A glutamate sits on a strand of our target, a bacterial protein listed as a bacteriocin, holding a negative charge among phenylalanines and other nonpolar side chains. Facing this site was a 78-residue minibinder, which met it mainly through its second and third helices.

The target sequence: MTDTFEKTYTDWSIDVGEYKYEGITLNEVEQNLYAIEDQEQDFVVISPSKAISIDNKLYNFVQVCSDQDTDLLHIEISVTNDGEQGAIIYGKNELGPQEVLQIIEDFIAHHKVPTLADWEIVLDLRPKMESYVKDSEND

The starting binder: SLLDLKAELEVTLEEMKVLAKNSGHLSEMDQVRLPAMIEAAEDFIEEVPYAEKDPEFGRQVSRAIGYIFRIHVRLKHR

Predicted complex (target, then binder):
């Protein structure tokens, strides 16, 4: 057994919407992923107490839910670029629970994230620049 | 269906507007992102007719709406 699966990460939380708790293990994360795959749970959010800084970007959390088109999982990662307000939510579809668990283990235990270049932008929550707002209004 | 999601999003939008008026109990991050989510929800409600005609765009809109729903659930319990 790897040390990372039995370790309690006191600076990390699991949030399932109705409740949230801190001090989590990778085994608990895995249990949540299978519950989502089995349609017994809607989603899970896994967050550090402070965003993880990697290469001048802040990684705020990972969220997992069922994939819309398959019986697999959809994962989302929240990223705040250096010097910006707000976050961009990147997503990837059609992942099995073990693929998702590997991403989360790397994030929690090693402060690593996958390349997001081929991930979909699910939502851009950065405040719009005045020029963007005016362009939208002008059509 | 996107029409069912649109109807749910319209309800969620009104609830988020109410929450935004009384958001002092929310974290600073949530106070900042809630207005952005409201704006996004308004935009997606307008996009549904176009998203219904384009399956790939429809899936993208559905995923974004799903994200908004999940955050709203969390905010209601805070």
């Amino acid at each position: 057994m790897t040390d990372t699966f039995e370790k309690t990460y006191t600076d990390w939380s699991i949030d399932v919407g109705e409740y949230k708790y801190e001090g989590i293990t990778l085994n608990e994360v895995e249990q949540n992923l299978y519950a989502i795959e089995d349609q017994e749970q809607d989603f899970v959010v896994i967050s550090p107490s402070k965003a993880i800084s990697i290469d001048n970007k802040l990684y705020n959390f990972v969220q997992v839910c069922s994939d819309q088109d398959t019986d697999l999982l959809h994962i989302e990662i929240s990223v705040t670029n250096d010097g910006e307000q707000g976050a961009i939510i990147y997503g990837k579809n059609e992942l099995g629970p073990q693929e998702v668990l590997q991403i989360i283990e790397d994030f929690i235990a090693h402060h690593k994230v996958p390349t997001l270049a081929d991930w979909e932008i699910v939502l851009d929550l950065r405040p719009k620049m005045e020029s963007y707002v005016k362009d939208s209004e002008n059509d | 269906s996107l029409l069912d999601l649109k109807a749910e999003l319209e309800v969620t939008l009104e609830e988020m507007k109410v929450l935004a008026k009384n958001s002092g109990h929310l974290s600073e991050m949530d106070q900042v992102r809630l207005p952005a989510m409201i704006e996004a929800a308004e935009d997606f409600i307008e996009e549904v007719p176009y998203a219904e005609k384009d399956p790939e765009f429809g899936r993208q809109v559905s995923r974004a709406i799903g994200y908004i729903f999940r955050i709203h659930v969390r905010l209601k319990h805070r």

Every structure here was computed, and every change in binding was predicted rather than measured. Each variant was made from the best design so far and compared with it, and all substitutions were in the binder.

## Variant 1: R33D+F44L

We begin on helix 2, where R33 grazed target F61 and F44 rested against target L123. The pair was predicted to boost binding greatly, and both substitutions were carried forward. D33 hydrogen-bonded to the backbone of target A87 and lay against target L125. L44 had no lasting contact, and binder R74 lost its salt bridge to target D15. Aspartate is a good acceptor for a backbone amide, which may explain the gain, but neither substitution was tested alone.

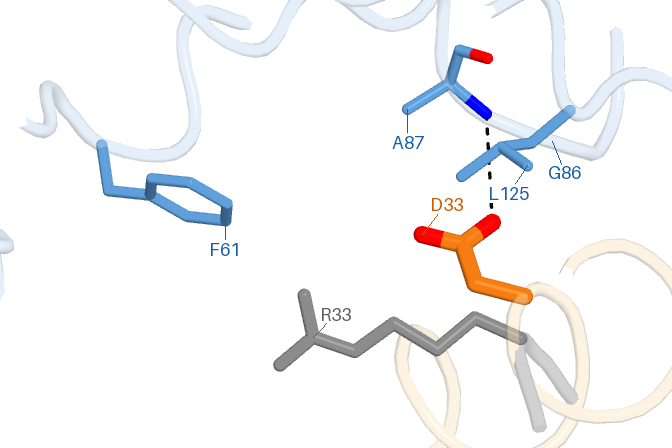
R33D near target F61, G86, A87 and L125, with the old side chain gray, the new one orange and target residues blue. In every panel, a dashed line is a polar contact in that particular model; some don't hold up in repeat predictions, and the text doesn't count them.

## Variant 2: V32T+D43K

On the same helix, V32 leaned on target Q85, while D43 had no regular partner. This variant ranked about level and was not kept. T32 only brushed target G86, and K43 found no partner either, which suggests that little depended on the charge there.

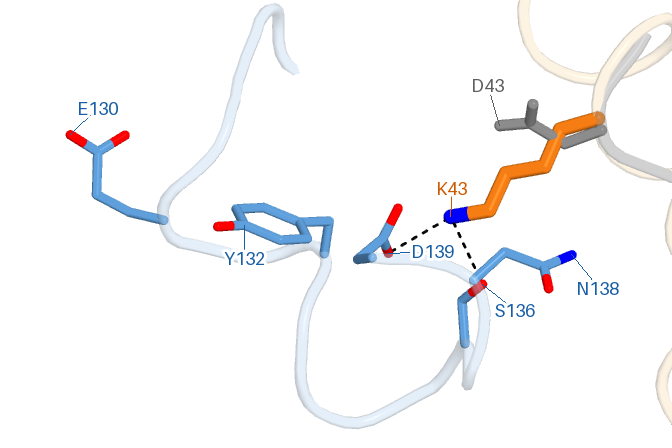
D43K with target E130, Y132, S136, N138 and D139.

## Variant 3: I68R+R74H

Over on helix 3, I68 touched target L123, and R74 lay across target D15, V45 and F61. By the model, the variant was far less likely to bind. It could not be placed reliably, leaving no new contacts to read. A charge beside a leucine could have been costly, as could the loss of arginine's reach.

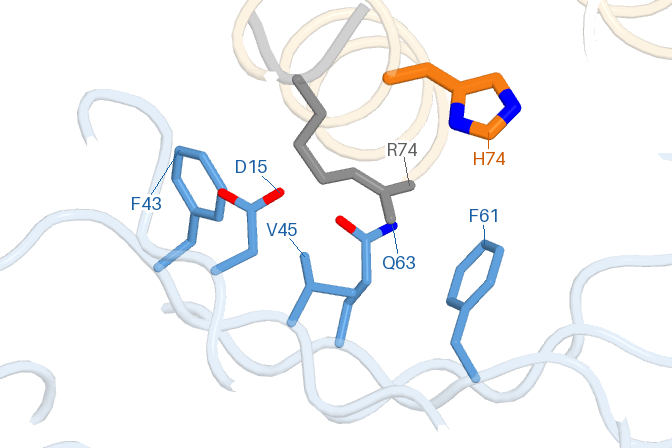
R74H laid onto the earlier design's pose, with target D15, F43, V45, F61 and Q63.

## Variant 4: D33Y+R63K

D33 held the target's A87 backbone and touched its L125. R63, on helix 3, met target N93 and formed a salt bridge with target E120. The result ranked far lower. Y33 hydrogen-bonded to target N60 and S78 and rested on target F61 and A87, while K63 kept only the salt bridge. Perhaps the new bonds could not replace the backbone bond, although the lysine may share the blame.

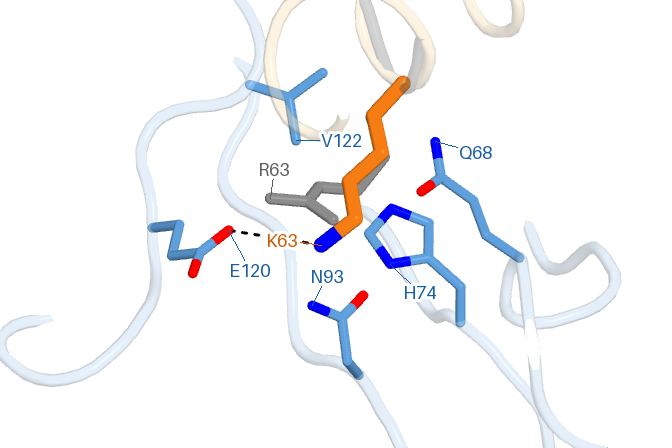
R63K among target Q68, H74, N93, E120 and V122.

## Variant 5: A36I+V73T

A36 on helix 2 sat against target L125, and V73 on helix 3 against target G17 and F43. This design was predicted to bind worse. Both new residues kept those partners, but binder M29 left target N60 and F61, and binder D33 left target L125. The larger isoleucine may have nudged helix 2 away, or threonine's hydroxyl may have suited its nonpolar surroundings poorly.

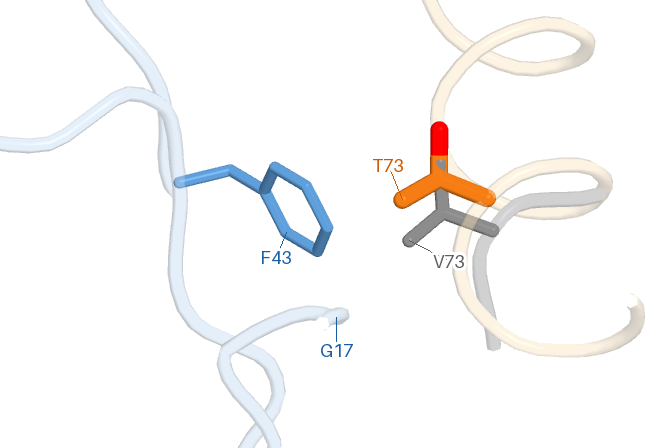
V73T beside target G17 and F43.

## Variant 6: R59D+R63V

Here were two helix 3 arginines: R59 paired with target D69, and R63 paired with target E120 while touching target N93. Replacing them was predicted to diminish binding. D59 now put a negative charge near target D69, and V63 settled on target V122. That nonpolar contact probably did not repay the lost salt bridges and added repulsion.

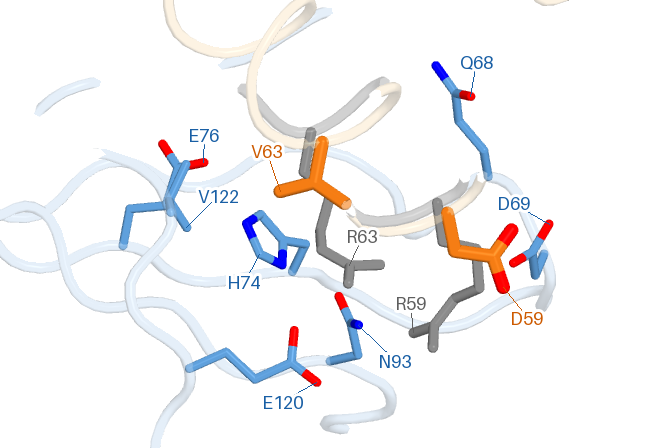
R59D+R63V with target residues including Q68, D69, N93, E120 and V122.

## Variant 7: R63I+A64I

R63 again started out against target N93 and E120, with its neighbour A64 on target L123. The variant ranked much lower. I63 made no persistent contact, I64 only skimmed target V122 and L123, and binder I68 came off that leucine. Bulky, branched side chains seem to have disturbed the seating of helix 3, despite a new hydrogen bond from binder H77 to target D15.

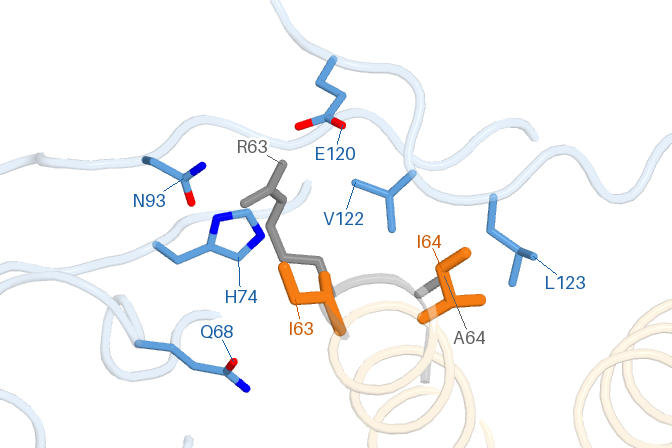
R63I+A64I with target residues including N93, E120, V122 and L123.

## Variant 8: A40Y

A40, on helix 2, was just within reach of target L123. With tyrosine there, the design was predicted to bind far worse. The ring did rest on that leucine, but the binder shifted, pulling its A64 off target L123 and its Y67 off target F61. There was probably too little room for so large a side chain.

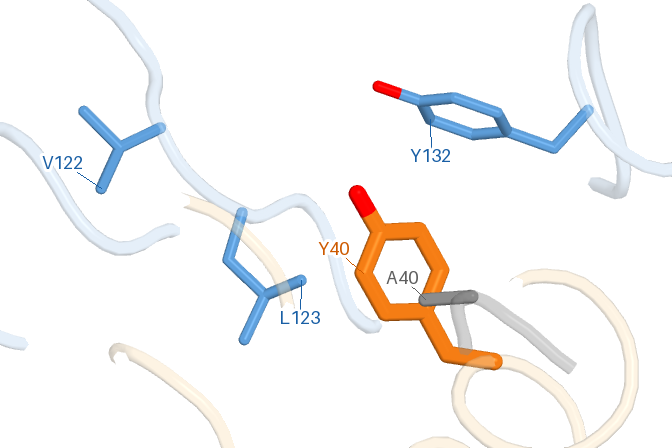
A40Y near target V122, L123 and Y132.

## Variant 9: R70M

Now to our opening glutamate, target E76. R70 on helix 3 formed a salt bridge with it while lying along target F43, Q63 and C65. Methionine was predicted to diminish binding sharply. It kept those other neighbours but could not make the salt bridge. Although some contacts changed elsewhere, this points to the positive charge as the important loss.

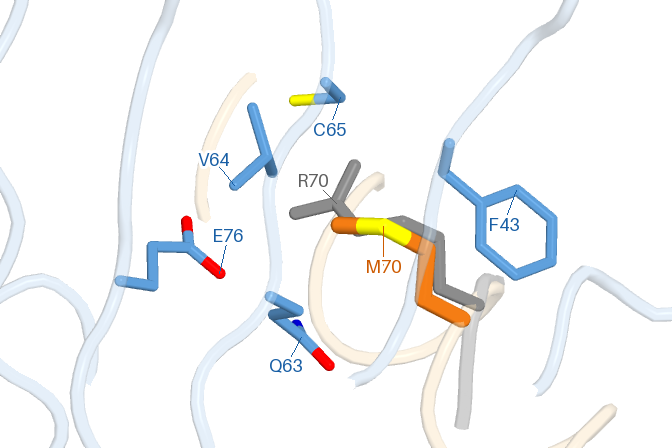
R70M among target F43, Q63, V64, C65 and E76.

## Variant 10: R59E+R78I

R59 was paired with target D69, whereas R78, at the binder's tail, sat near the similarly charged target K20. The model made this variant less likely to bind. I78 had no stable contact, and E59 faced the acidic target D69. Any relief at the tail was apparently outweighed by turning an attraction into a repulsion.

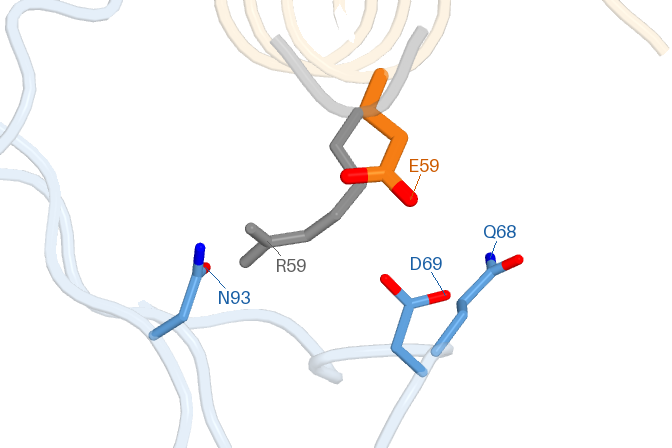
R59E near target Q68, D69 and N93.

## Variant 11: D33M+Y67K

D33 engaged the target's A87 backbone and L125, and Y67, midway along helix 3, touched target F61, E76, I89 and L123. This combination ranked far lower, and no dependable bound structure emerged. Methionine would lack aspartate's strong hydrogen-bond acceptors, and lysine would bring charge into a largely nonpolar spot. Either could have been responsible.

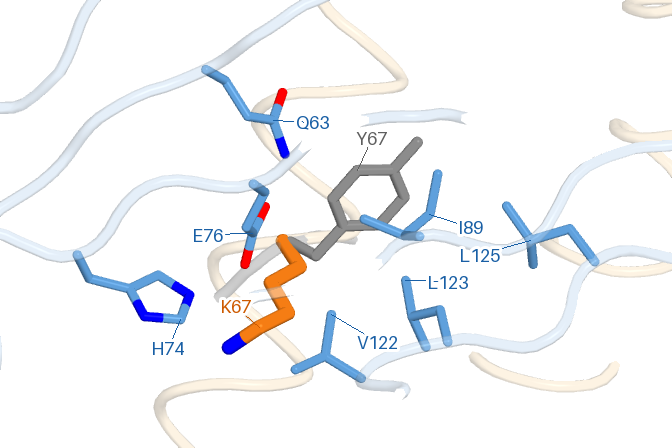
Y67K with target residues including Q63, E76, I89, L123 and L125.

## Variant 12: R59K+I68P

R59 had its salt bridge to target D69, and I68 its contact with target L123. Predicted binding was much worse. K59 did not hold the bridge, though P68 still touched the leucine. Proline lacks the amide hydrogen that a helix needs, so it may also have destabilized helix 3.

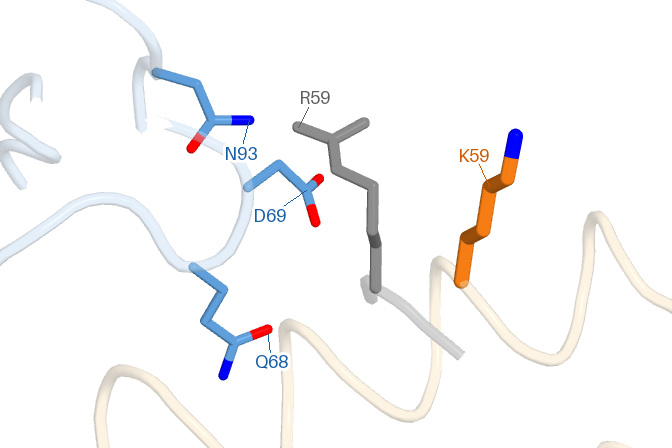
R59K near target Q68, D69 and N93.

## Variant 13: V32I+I71M

V32 rested on target Q85, and I71 on helix 3 lightly touched target F61 and Q63. The variant ranked higher and became the best design so far. The new contacts were faint: I32 with target G86, and M71 with target V45, F61 and Q63. However, binder R70 gained a hydrogen bond to target Q63, and binder R74 regained its salt bridge to target D15. The pair may have helped indirectly, by letting these arginines settle.

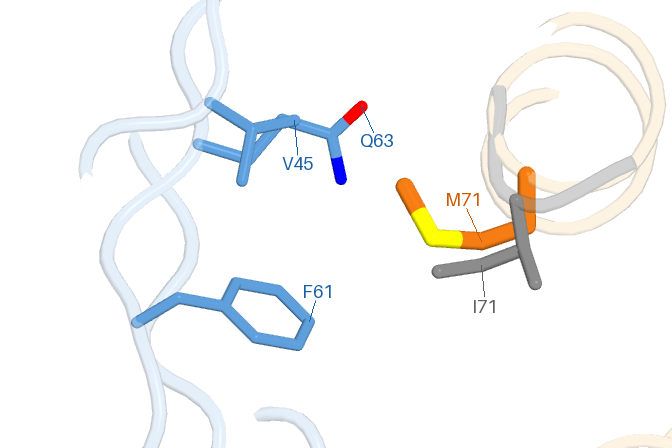
I71M beside target V45, F61 and Q63.

## Variant 14: R70W+R74E

R70 now bonded to target E76 and Q63 alongside target F43 and C65, while R74 bridged to target D15 and lay over target F43 and V45. These substitutions left the design far less likely to bind, by the model, and its placement was uncertain. Plausibly, removing both positive charges and adding an acid near target D15 spoiled the match to this surface.

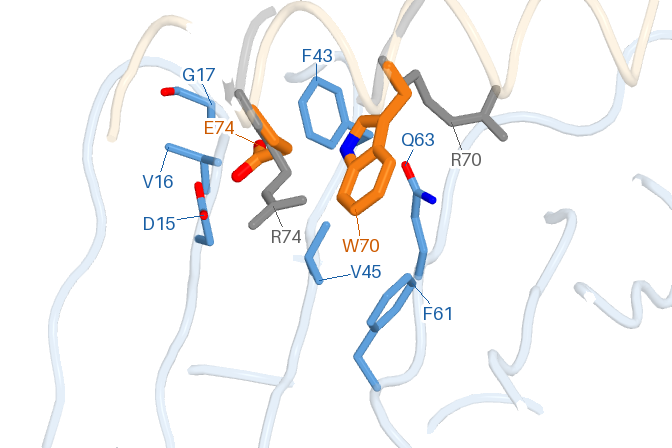
R70W+R74E laid onto the earlier design's pose, with target residues including D15, F43, V45, F61 and Q63.

## Variant 15: L44W

Back on helix 2, L44 made only glancing contact with target L123. Tryptophan ranked lower. It engaged the leucine no more closely, and binder R63 lost touch with target N93. The contacts do not clearly explain the drop.

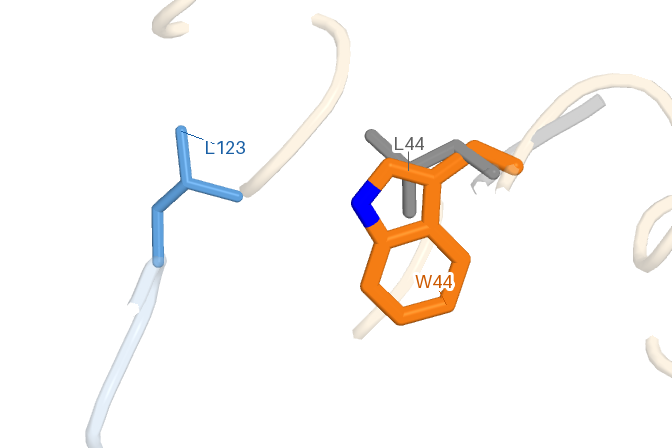
L44W beside target L123.

## Variant 16: R74E+R78I

R74 and R78 both formed salt bridges with target D15, and R74 also covered target F43 and V45. The variant was predicted to bind far worse, with no trustworthy arrangement on the target. Since binder R70 was intact this time, the helix end seems to matter in its own right, probably because an acid there would repel target D15.

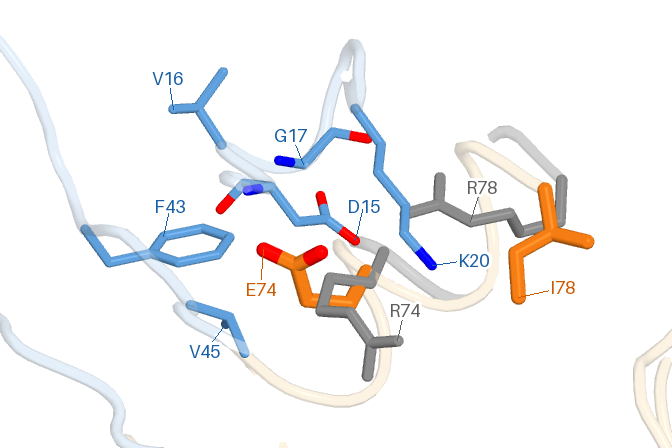
R74E+R78I laid onto the earlier design's pose, with target residues including D15, K20, F43 and V45.

## Variant 17: Y67S

The ring of Y67 lay against target F61, I89 and L123. Serine was predicted to boost binding, and it was kept. S67 hydrogen-bonded to target Q63 and E76, with a backbone hydrogen bond to that glutamine as well. On helix 2, M29 traded target F61 for target A51 and L58, and D30 gained a hydrogen bond to target N60. A small hydroxyl side chain may have satisfied the site's polar centre while letting the helices reseat.

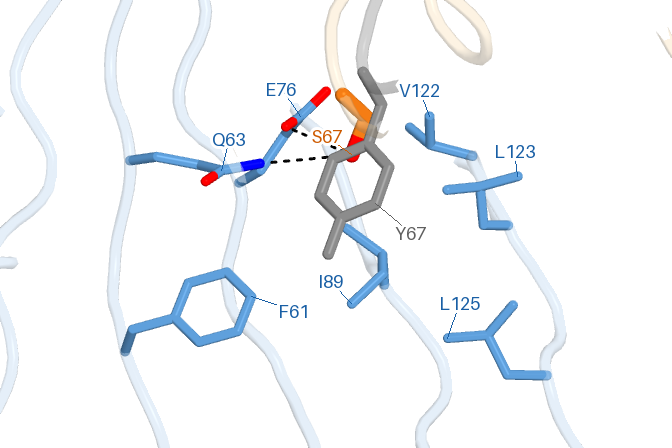
Y67S with target residues including F61, Q63, E76, I89 and L123.

## The design and the site

That last variant was the best overall. It carried V32I+R33D+F44L+Y67S+I71M, ranked far higher than the start, and had a confidently predicted interface.

Its sequence: SLLDLKAELEVTLEEMKVLAKNSGHLSEMDQIDLPAMIEAAEDLIEEVPYAEKDPEFGRQVSRAIGSIFRMHVRLKHR

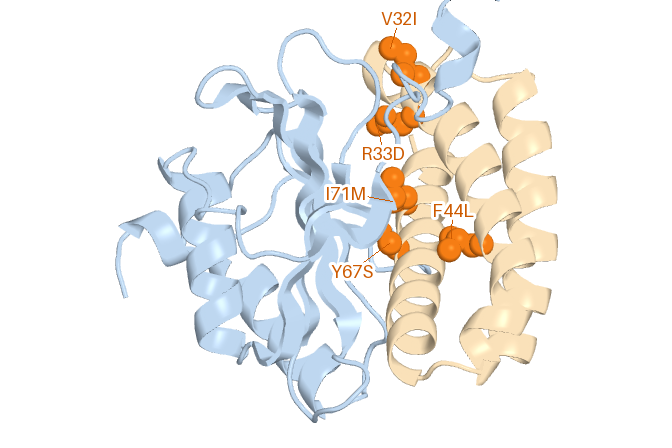
The whole final complex, with the target pale blue, the binder pale orange and side chains that differ from the start as orange spheres.

So what did this target want from a binder? At the centre, the predictions favored arginine at 70 and a small, hydrogen-bonding serine at 67, both addressing target E76 and each supported by a single substitution.

Around them, the evidence came from paired substitutions and was less direct. It favored arginines at 59 and 63 facing target D69 and E120, and aspartate at 33 for the target's A87 backbone. Arginine was also preferred at 74, where it ended up against target V45 and F61 without its salt bridge. Nonpolar residues completed the interface: A36 on target L125, A64 and I68 on target L123, I32 on target Q85, M71 on target F61 and I89, and V73 on target F43.

The predictions argued against large aromatic rings at binder positions 40 and 44 and against losing the charge at 70. With less certainty, they also disfavored acids at 59 or 74, branched nonpolar residues at 63, added bulk at 36 or 64, and proline within helix 3.